# Side-chain edits at the interface of a nanobody and a fungal macro domain

The surface covered by this nanobody consists of helices, strands and adjoining loops, with a leucine-rich patch flanked by arginines and glutamates. It belongs to the macro domain of a probable bifunctional ADP-ribose hydrolase/ADP-ribosyltransferase from Fusarium oxysporum f. sp. cubense. All structures and effects on binding described here are computed rather than measured.

Target sequence: SRLIKHGDLGATRIHLWRGDITTLTGVTAITNAANSQGLGCFQPTHRCIDNIIHAEAGPRLREECFQRMQARGKELEPGEVLVTEGHALFASSVMHTVGPQLKRGASPTETERRQLAKCYESILEALELLPSDEDGSKSIALCCISTGLFAFPADEAAEIAVSTVTSWLQKHPSTTITDVIFNTFTQSDTEFYSKLLGPSH

Starting nanobody: QLQLVESGGGLVQAGGSMRLSCAASGFTSIYSAGWHRQAPGKQRELVAKIRGSSTKYDDSVKGRFTISRDNTKNTVYLQMNSLKVEDTAVYYCAALDDYGGSYILYWGQGTQVTVSS

This is the structural model for those sequences.
């Protein structure tokens, strides 16, 4: 699929893009929905974004994550962000975050909703504190956090993702972030995001 | 234990000055940092940020607030002058801990600043 611009929020362009996040070119950073250990998913029969990112990035990404988490000595909390190099990925950096994990079929609690929002806020804040690319661009592709194996209902997760990002951008009019790409993989997630973002331009 | 601890908040009269500190305990080094504030009923907003010697300020505080850092103490400061009642907020420090080119974002717990008329 192709990148579809859905508008601007201040100086920041908003896009929706369906596809494998590892194939997206021209972005500063991509998002990984990681586990709390920050080491990647070692269940090779799962097609989760975490497995896809580590497979395409190569073993040096897994090594970097392991060394950083070992040095830290504790797991990532829900809503925290680890920033690593992209290694073999097109993006220069990977934003690893841990979203809330729900029992399948459960309704999210208020705490879990805030944790998911915090993932998006933390990614944007970390990106803001990083330097722009040499051409002045600074962009992020945001995956659908917590909706796969972590069982957050996809429609509610999309609402939180879009509302959190739009609210953050409205409160940071001097942001250096130039582009936010909402990345989806399934048709149903694409439809949820498309409805929330409105007509394309 | 890796954490950010803000200090220096309190009550101050309008027109006064206050200096906030953000101590980065356990960091290898601070790559970059920012001060944010959240007034009652408002969302958190970025006030100032620093990376190396490069600084940037929100227009509402430019000329009155100065962000700085002391790398030997792993500490970031916010000097606030000519304080106004509208500067009343909880002030939060955020920073990227640099470990060999990997970063983790940390937030402090916040320190209350109250500016009385």
């Amino acid at each position: 699929s192709r990148l579809i611009k859905h508008g601007d929020l201040g100086a920041t362009r908003i896009h929706l893009w369906r596809g494998d996040i590892t194939t997206l070119t021209g972005v500063t950073a991509i998002t990984n929905a990681a586990n709390s250990q920050g080491l990647g998913c070692f269940q090779p029969t799962h097609r989760c974004i975490d497995n896809i990112i580590h497979a395409e990035a190569g073993p040096r990404l897994r090594e970097e994550c392991f060394q950083r988490m070992q040095a830290r000595g504790k797991e990532l909390e829900p809503g925290e962000v680890l920033v690593t190099e992209g290694h073999a990925l097109f993006a220069s950096s990977v934003m690893h975050t841990v979203g809330p994990q729900l029992k399948r079929g459960a309704s999210p609690t208020e705490t879990e909703r805030r944790q998911l929002a915090k993932c998006y806020e933390s990614i944007l804040e970390a990106l803001e504190l990083l330097p722009s690319d040499e051409d002045g661009s600074k962009s992020i592709a945001l995956c659908c956090i917590s909706t796969g194996l972590f069982a957050f209902p996809a429609d509610e997760a999309a609402e939180i993702a879009v509302s959190t990002v739009t609210s953050w951008l409205q409160k940071h009019p001097s942001t250096t972030i130039t582009d936010v790409i909402f990345n989806t993989f399934t048709q149903s997630d694409t439809e949820f995001y498309s409805k929330l973002l409105g007509p394309s331009h | 234990q890796l954490q950010l601890v803000e200090s220096g908040g309190g009550l101050v009269q309008a027109g006064g000055s206050m200096r906030l500190s953000c101590a980065a305990s356990g960091f290898t080094s601070i790559y970059s940092a920012g001060w944010h504030r959240q007034a009652p009923g408002k969302q958190r907003e970025l006030v100032a940020k620093i990376r190396g010697s490069s600084t940037k300020y929100d227009d509402s505080v430019k000329g009155r607030f100065t962000i700085s850092r002391d790398n030997t103490k792993n500490t970031v400061y916010l000097q606030m002058n000519s304080l106004k009642v509208e500067d009343t907020a909880v002030y939060y420090c955020a920073a990227l801990d640099d470990y060999g080119g990997s970063y983790i974002l940390y937030w402090g717990q916040g320190t209350q600043v109250t500016v009385s008329s």

Numbering is sequential along each chain, and residues belong to the nanobody unless assigned to the target. Initially, the CDR3 loop sets Leu96 and Tyr103 against target Leu130 and pairs Asp97 with target Arg68, while CDR1, CDR2 and the framework add further contacts. Each mutant is compared with the parent sequence, the best design so far.

## Arginine in place of Lys49, methionine in place of Arg51 and Leu105

Predicted affinity is essentially unchanged, and the edits are dropped. In CDR2, Arg49 rests on target Leu129 instead of forming lysine's salt bridge to target Glu128, and Met51 adds contact with target Leu130. Met105 in CDR3 exchanges target Ser122 for target Glu125, Ala126 and Leu129. New packing may offset lost polar bonds.

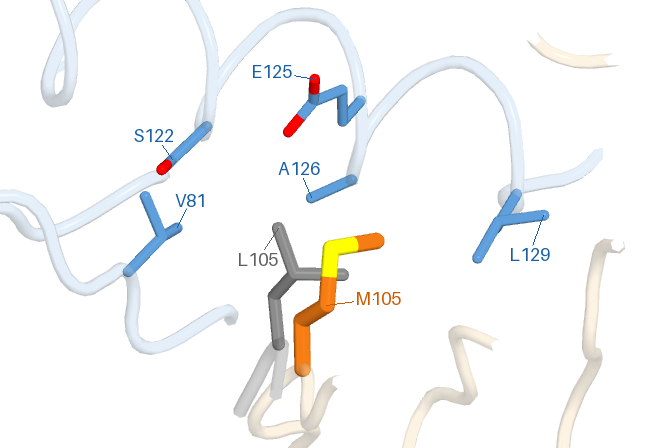
Methionine (orange, new) in place of Leu105 (gray, old), with target Glu125, Ala126 and Leu129 in blue. Throughout, dashed lines are the polar contacts of just the one model drawn; the discussion ignores those that don't recur across predictions.

## Serine in place of Thr28, asparagine in place of Lys56, methionine in place of Ile104

Computed binding holds level, so the parent sequence stands. Met104 in CDR3 keeps isoleucine's contacts and also reaches target Leu76 and Glu80, without net benefit here. Position 28 in CDR1 stays off the target, and position 56 in CDR2 only grazes it.

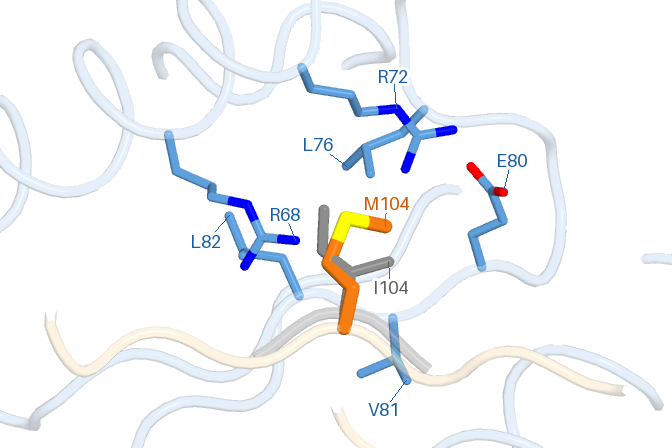
Methionine in place of Ile104, with target Arg68, Arg72, Leu76 and Leu82.

## Lysine in place of Ser32, leucine in place of Lys49

Computed binding goes down sharply, and the pair is discarded. No reliable complex is predicted. In the parent sequence, Ser32 of CDR1 hydrogen-bonds to the backbone of target Leu129, and Lys49 pairs with target Glu128. Either placing charge beside the leucine patch or removing the salt bridge could be responsible.

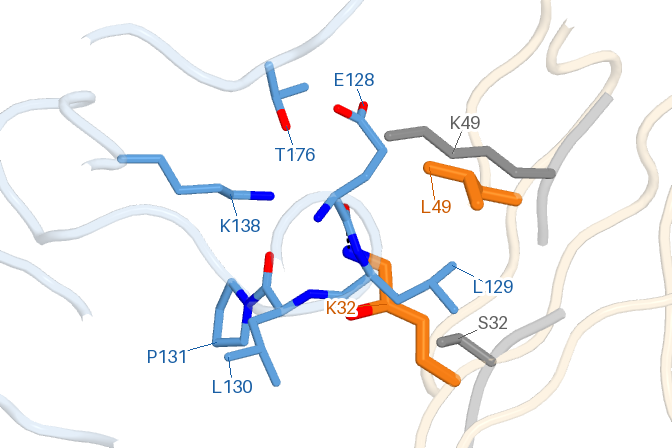
Lysine in place of Ser32 and leucine in place of Lys49, with target Glu128 and Leu129.

## Serine in place of Arg51, asparagine in place of Lys56

This mutant matches the parent sequence in predicted affinity and is set aside. The short Ser51 loses arginine's packing against target Pro131, and Asn56 makes no lasting contact. Neither long basic side chain appears essential.

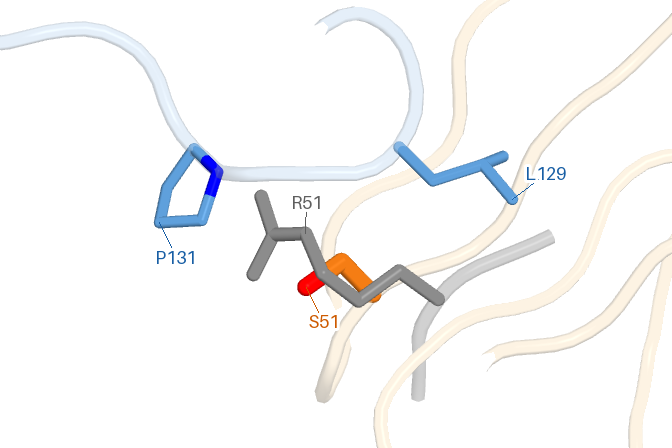
Serine in place of Arg51, with target Leu129 and Pro131.

## Asparagine in place of Tyr103, glutamate in place of Ile104

Predicted affinity is far lower, and neither edit is kept. The original CDR3 residues cover target Leu82, Val83 and Leu130. Polar replacements probably suit these nonpolar groups poorly, although the mutant's placement is too uncertain to show new contacts.

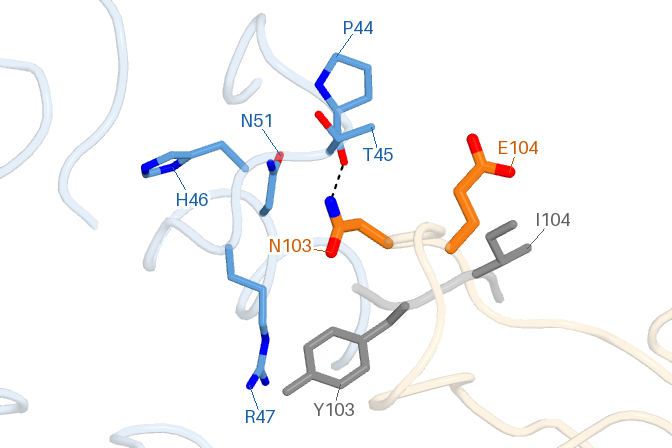
Asparagine in place of Tyr103 and glutamate in place of Ile104, with the parent overlaid on the new pose near target His46 and Arg47.

## Asparagine in place of Lys56, methionine in place of Ile104

Computed binding goes up, and both edits enter the parent sequence. Flexible, unbranched methionine retains contact with target Arg68, Arg72 and Leu82 while extending to target Leu76 and Glu80. The Ser102 backbone gains a hydrogen bond to target Arg68, and Asn56 remains peripheral. Broader packing is a plausible cause, but neither edit is isolated, and the contacts do not explain why the same pair gives no gain alongside Ser28.

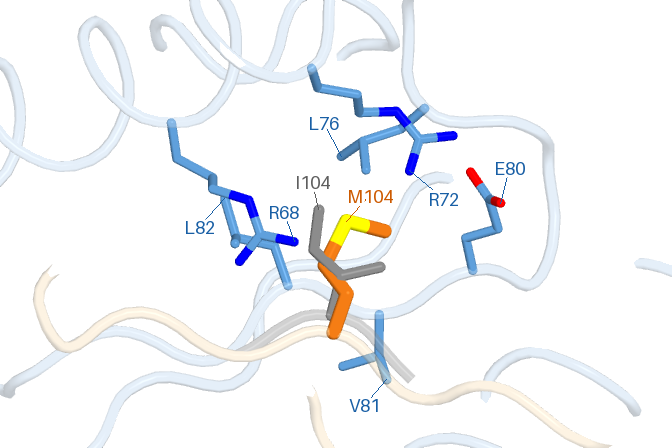
Methionine in place of Ile104, with target Leu76, Glu80 and Leu82.

## Serine in place of Arg51, lysine in place of Asp98

Little changes in predicted affinity, and the parent sequence stays. Ser51 again gives up packing against target Pro131, while Lys98 in CDR3 brushes target Arg68. That arginine loses its hydrogen bonds to Ser102 and gains one to the Asp97 backbone, part of an apparently even exchange.

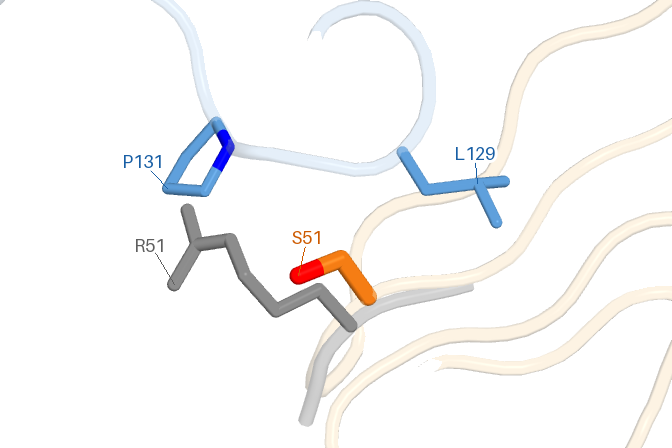
Serine in place of Arg51, with target Leu129 and Pro131.

## Serine in place of Thr28, lysine in place of Asp98

Computed binding is about the same, so neither edit is adopted. Both original residues lack steady target contacts, and of their replacements only Lys98 skims target Arg68. Neighboring CDR3 hydrogen bonds rearrange much as in the preceding mutant.

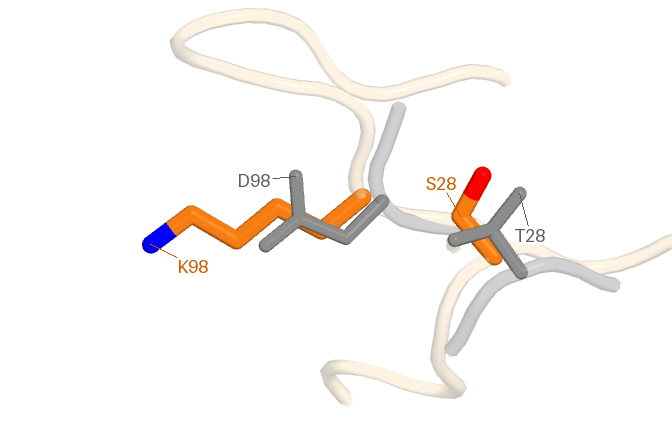
Lysine in place of Asp98 and serine in place of Thr28, with no target residue close enough to draw.

## Threonine in place of Ile30, leucine in place of Ser32, lysine in place of Asp98

The mutant has lower predicted affinity and is dropped. Leucine cannot reproduce serine's hydrogen bond to target Leu129, and neighboring Tyr31 loses contact with target Leu130 and Pro131. Positions 30 and 98 stay off the target. A loosened CDR1 may explain the decline.

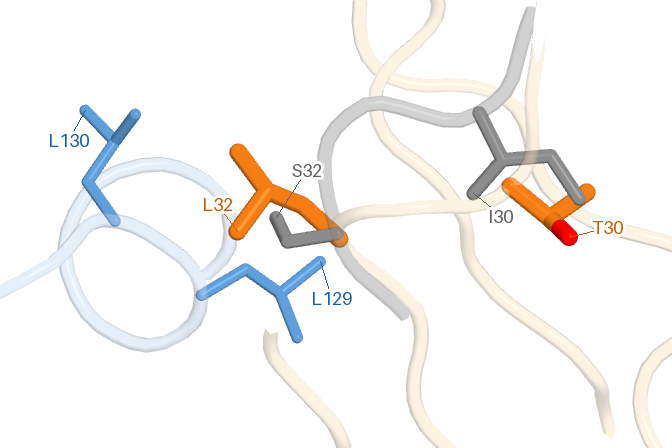
Leucine in place of Ser32 and threonine in place of Ile30, with target Leu129 and Leu130.

## Serine in place of Thr28, threonine in place of Ile30

Computed binding goes down, leaving the parent sequence unchanged. Neither CDR1 position contacts the target steadily, before or after. However, Ser32 loses packing against target Leu129 and Ser102 loses a hydrogen bond to target Arg68, suggesting an indirect effect through loop shape.

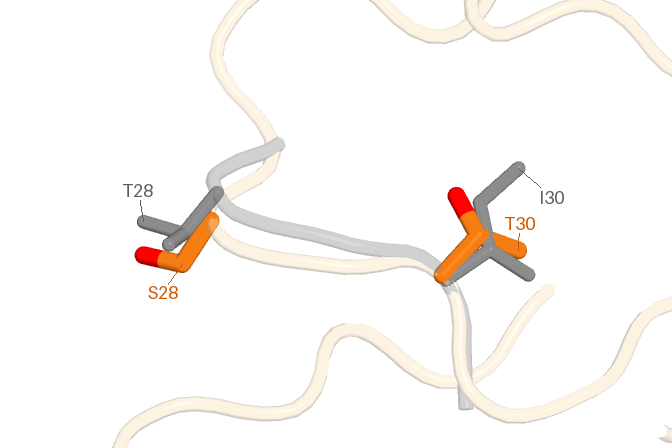
Serine in place of Thr28 and threonine in place of Ile30, with no target residue close enough to draw.

## Tyrosine in place of Ala33, tryptophan in place of Met104

Predicted affinity is much lower, and both edits are rejected. Ala33 in CDR1 lies just against target Leu129, while Met104 fits among target Arg68, Arg72 and Leu82. Large rings may overcrowd either site, though there is no dependable mutant structure to confirm this.

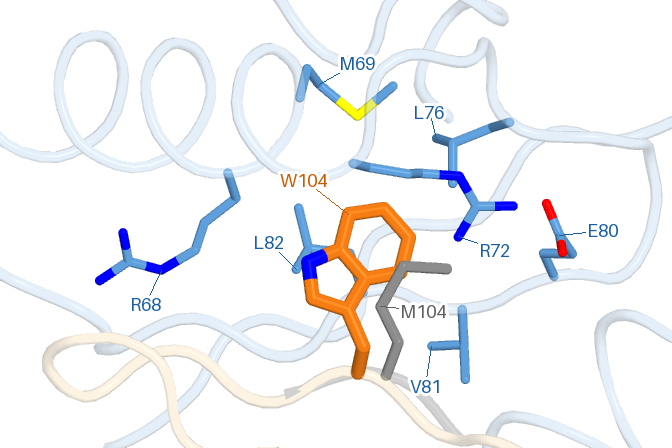
Tryptophan in place of Met104, with target Arg68, Arg72 and Leu82.

## Arginine in place of Leu96, valine in place of Tyr103

A large fall in computed binding rules out this pair, whose docking is uncertain. Arginine brings charge to where Leu96 meets target Ala126, Leu129 and Leu130, and valine removes the ring lying against target Val83 and Leu130. Either could disrupt the nonpolar center of the interface.

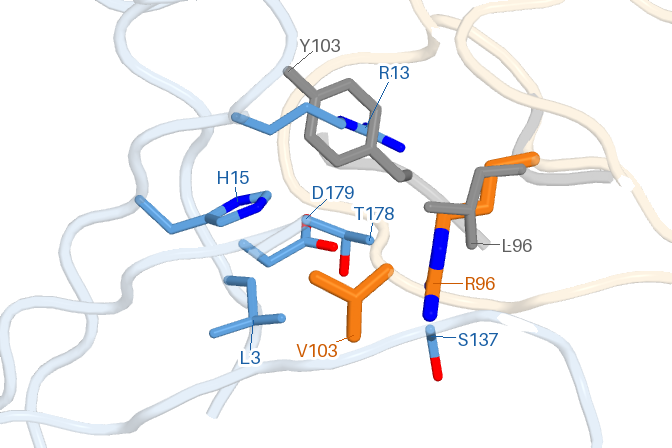
Valine in place of Tyr103 and arginine in place of Leu96, with the parent overlaid on the new pose near target Arg13 and His15.

## Leucine in place of Ser32, serine in place of Arg51, glycine in place of Ser53

Predicted affinity is higher, and all three edits are carried forward. Two positions trade roles: Leu32 takes over packing against target Pro131 from Arg51, while Ser51 supplies the hydrogen bond to the target Leu129 backbone formerly made by Ser32. This complementarity may explain why neither edit brings a gain in earlier combinations. Tyr31 loses its target contacts. Position 53 in CDR2 has none before or after, although glycine could contribute through loop flexibility.

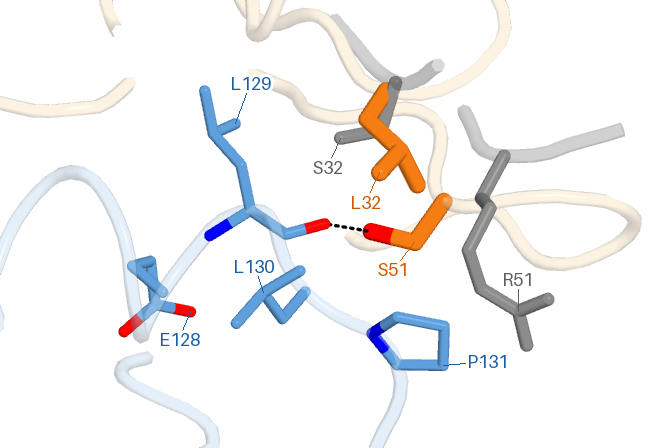
Serine in place of Arg51 and leucine in place of Ser32, with target Leu129 and Pro131.

## Aspartate in place of Tyr31, lysine in place of Asp98

Computed binding goes up, making this mutant the parent sequence. Position 31 remains out of contact, and Lys98 only brushes target Arg68. Nearby, Tyr99 gains packing against target Gln67 and the Ser102 backbone bonds to target Glu64. The benefit may be indirect, since the edited residues' own contacts do not explain it.

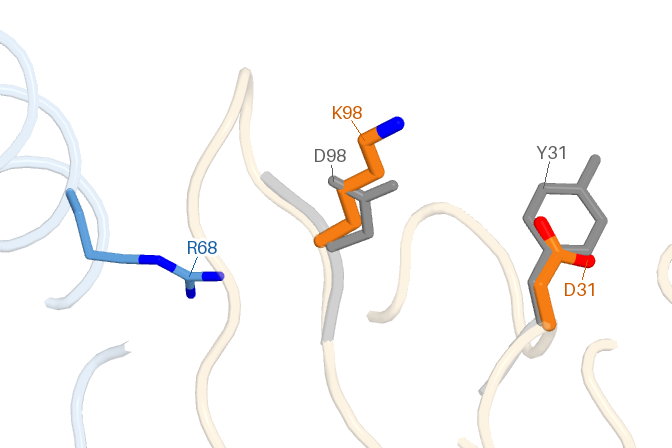
Lysine in place of Asp98 and aspartate in place of Tyr31, with target Arg68.

## Tyrosine in place of Ser51, threonine in place of Tyr99, glutamate in place of Tyr103

With far lower predicted affinity and no trustworthy bound arrangement, this mutant is discarded. It removes two CDR3 rings, one covering target Gln67, Arg68 and Ala71, the other target Val83 and Leu130. It also replaces a small hydrogen-bonding serine with a bulky residue. Any of these changes could contribute.

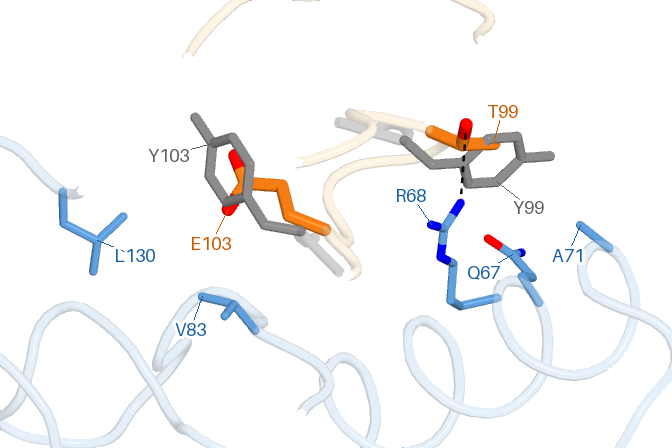
Glutamate in place of Tyr103 and threonine in place of Tyr99, with target Arg68, Val83 and Leu130.

## Alanine in place of Leu32, serine in place of Asn56

Computed binding goes down steeply, and the parent sequence is retained. Alanine touches target Leu129 but lacks leucine's contact with target Pro131, while Ser56 loses a marginal contact with target Thr176. Hydrogen bonds from His36 to target Glu125 and from Ser102 to target Arg68 also disappear. Reduced packing at position 32 is a plausible cause, though not an isolated one.

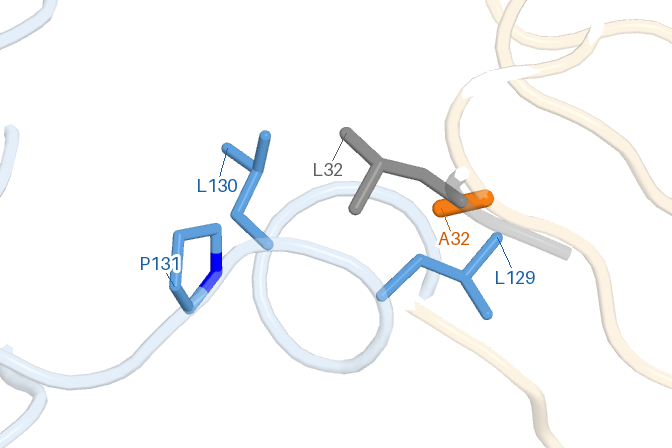
Alanine in place of Leu32, with target Leu129, Leu130 and Pro131.

## Methionine in place of Ala33, isoleucine in place of Ser102

Predicted affinity is far lower, so the edits are dropped. The mutant cannot be placed reliably. Isoleucine lacks the hydroxyl through which Ser102 in CDR3 bonds to target Arg68, and methionine may be too large for position 33.

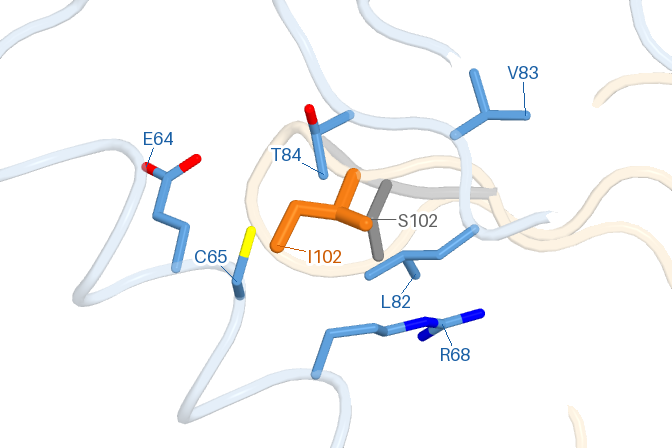
Isoleucine in place of Ser102, with target Glu64 and Arg68.

## Serine in place of Lys49, leucine in place of Tyr57

Computed binding barely moves, and the parent sequence stands. Ser49 gives up the salt bridge to target Glu128 but also removes a positive charge near target Lys138, and these effects may cancel. Position 57 in CDR2 grazes target Ser174 with either side chain.

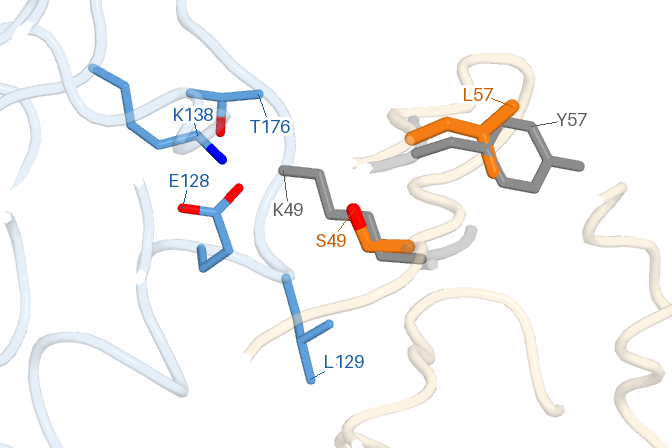
Serine in place of Lys49 and leucine in place of Tyr57, with target Glu128 and Lys138.

## Tyrosine in place of Leu32, glutamine in place of Asp58

Predicted affinity stays level, and the edits are not adopted. Tyrosine preserves the contact with target Pro131 and adds target Leu129, suggesting that another large side chain can serve here. Position 58 in CDR2 remains at the rim, near target Ser174.

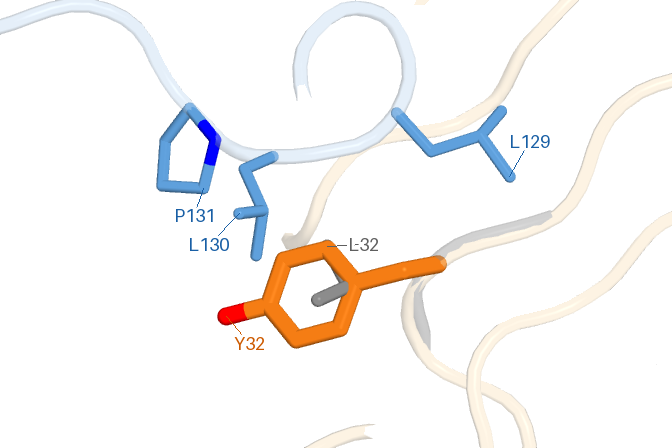
Tyrosine in place of Leu32, with target Leu129, Leu130 and Pro131.

## The accumulated edits and what the predictions favor

The best design carries Asp31, Leu32, Ser51, Gly53, Asn56, Lys98 and Met104. Its predicted affinity is far higher than that of the starting nanobody, and its interface is modelled with confidence.

Final nanobody: QLQLVESGGGLVQAGGSMRLSCAASGFTSIDLAGWHRQAPGKQRELVAKISGGSTNYDDSVKGRFTISRDNTKNTVYLQMNSLKVEDTAVYYCAALDKYGGSYMLYWGQGTQVTVSS

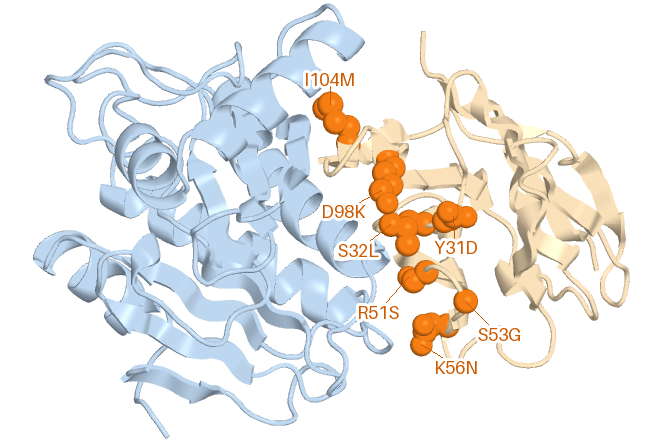
The final complex, with the target pale blue, the nanobody pale orange and side chains that differ from the start as orange spheres.

The predictions favor a CDR3 that covers nonpolar surface: an aliphatic Leu96 against target Ala126, Leu129 and Leu130, an aromatic Tyr103 that both packs and pairs backbones with target Val83, and a flexible Met104 against target Leu82. Around target Arg68, they favor an acidic Asp97, an aromatic Tyr99 and a small, polar Ser102.

Outside CDR3, the preferred arrangement combines a large hydrophobic residue at position 32, against target Pro131, with serine at position 51, bonded to the target Leu129 backbone. Framework residues His36 and Trp107 meet target Glu125, while the Lys49 salt bridge appears replaceable.

The changes to avoid, inferred from combined edits, are charge or lost bulk at positions 96 and 103, charge or a large ring at 104, bulk at 33, lysine or alanine at 32, isoleucine at 102 and threonine at 30.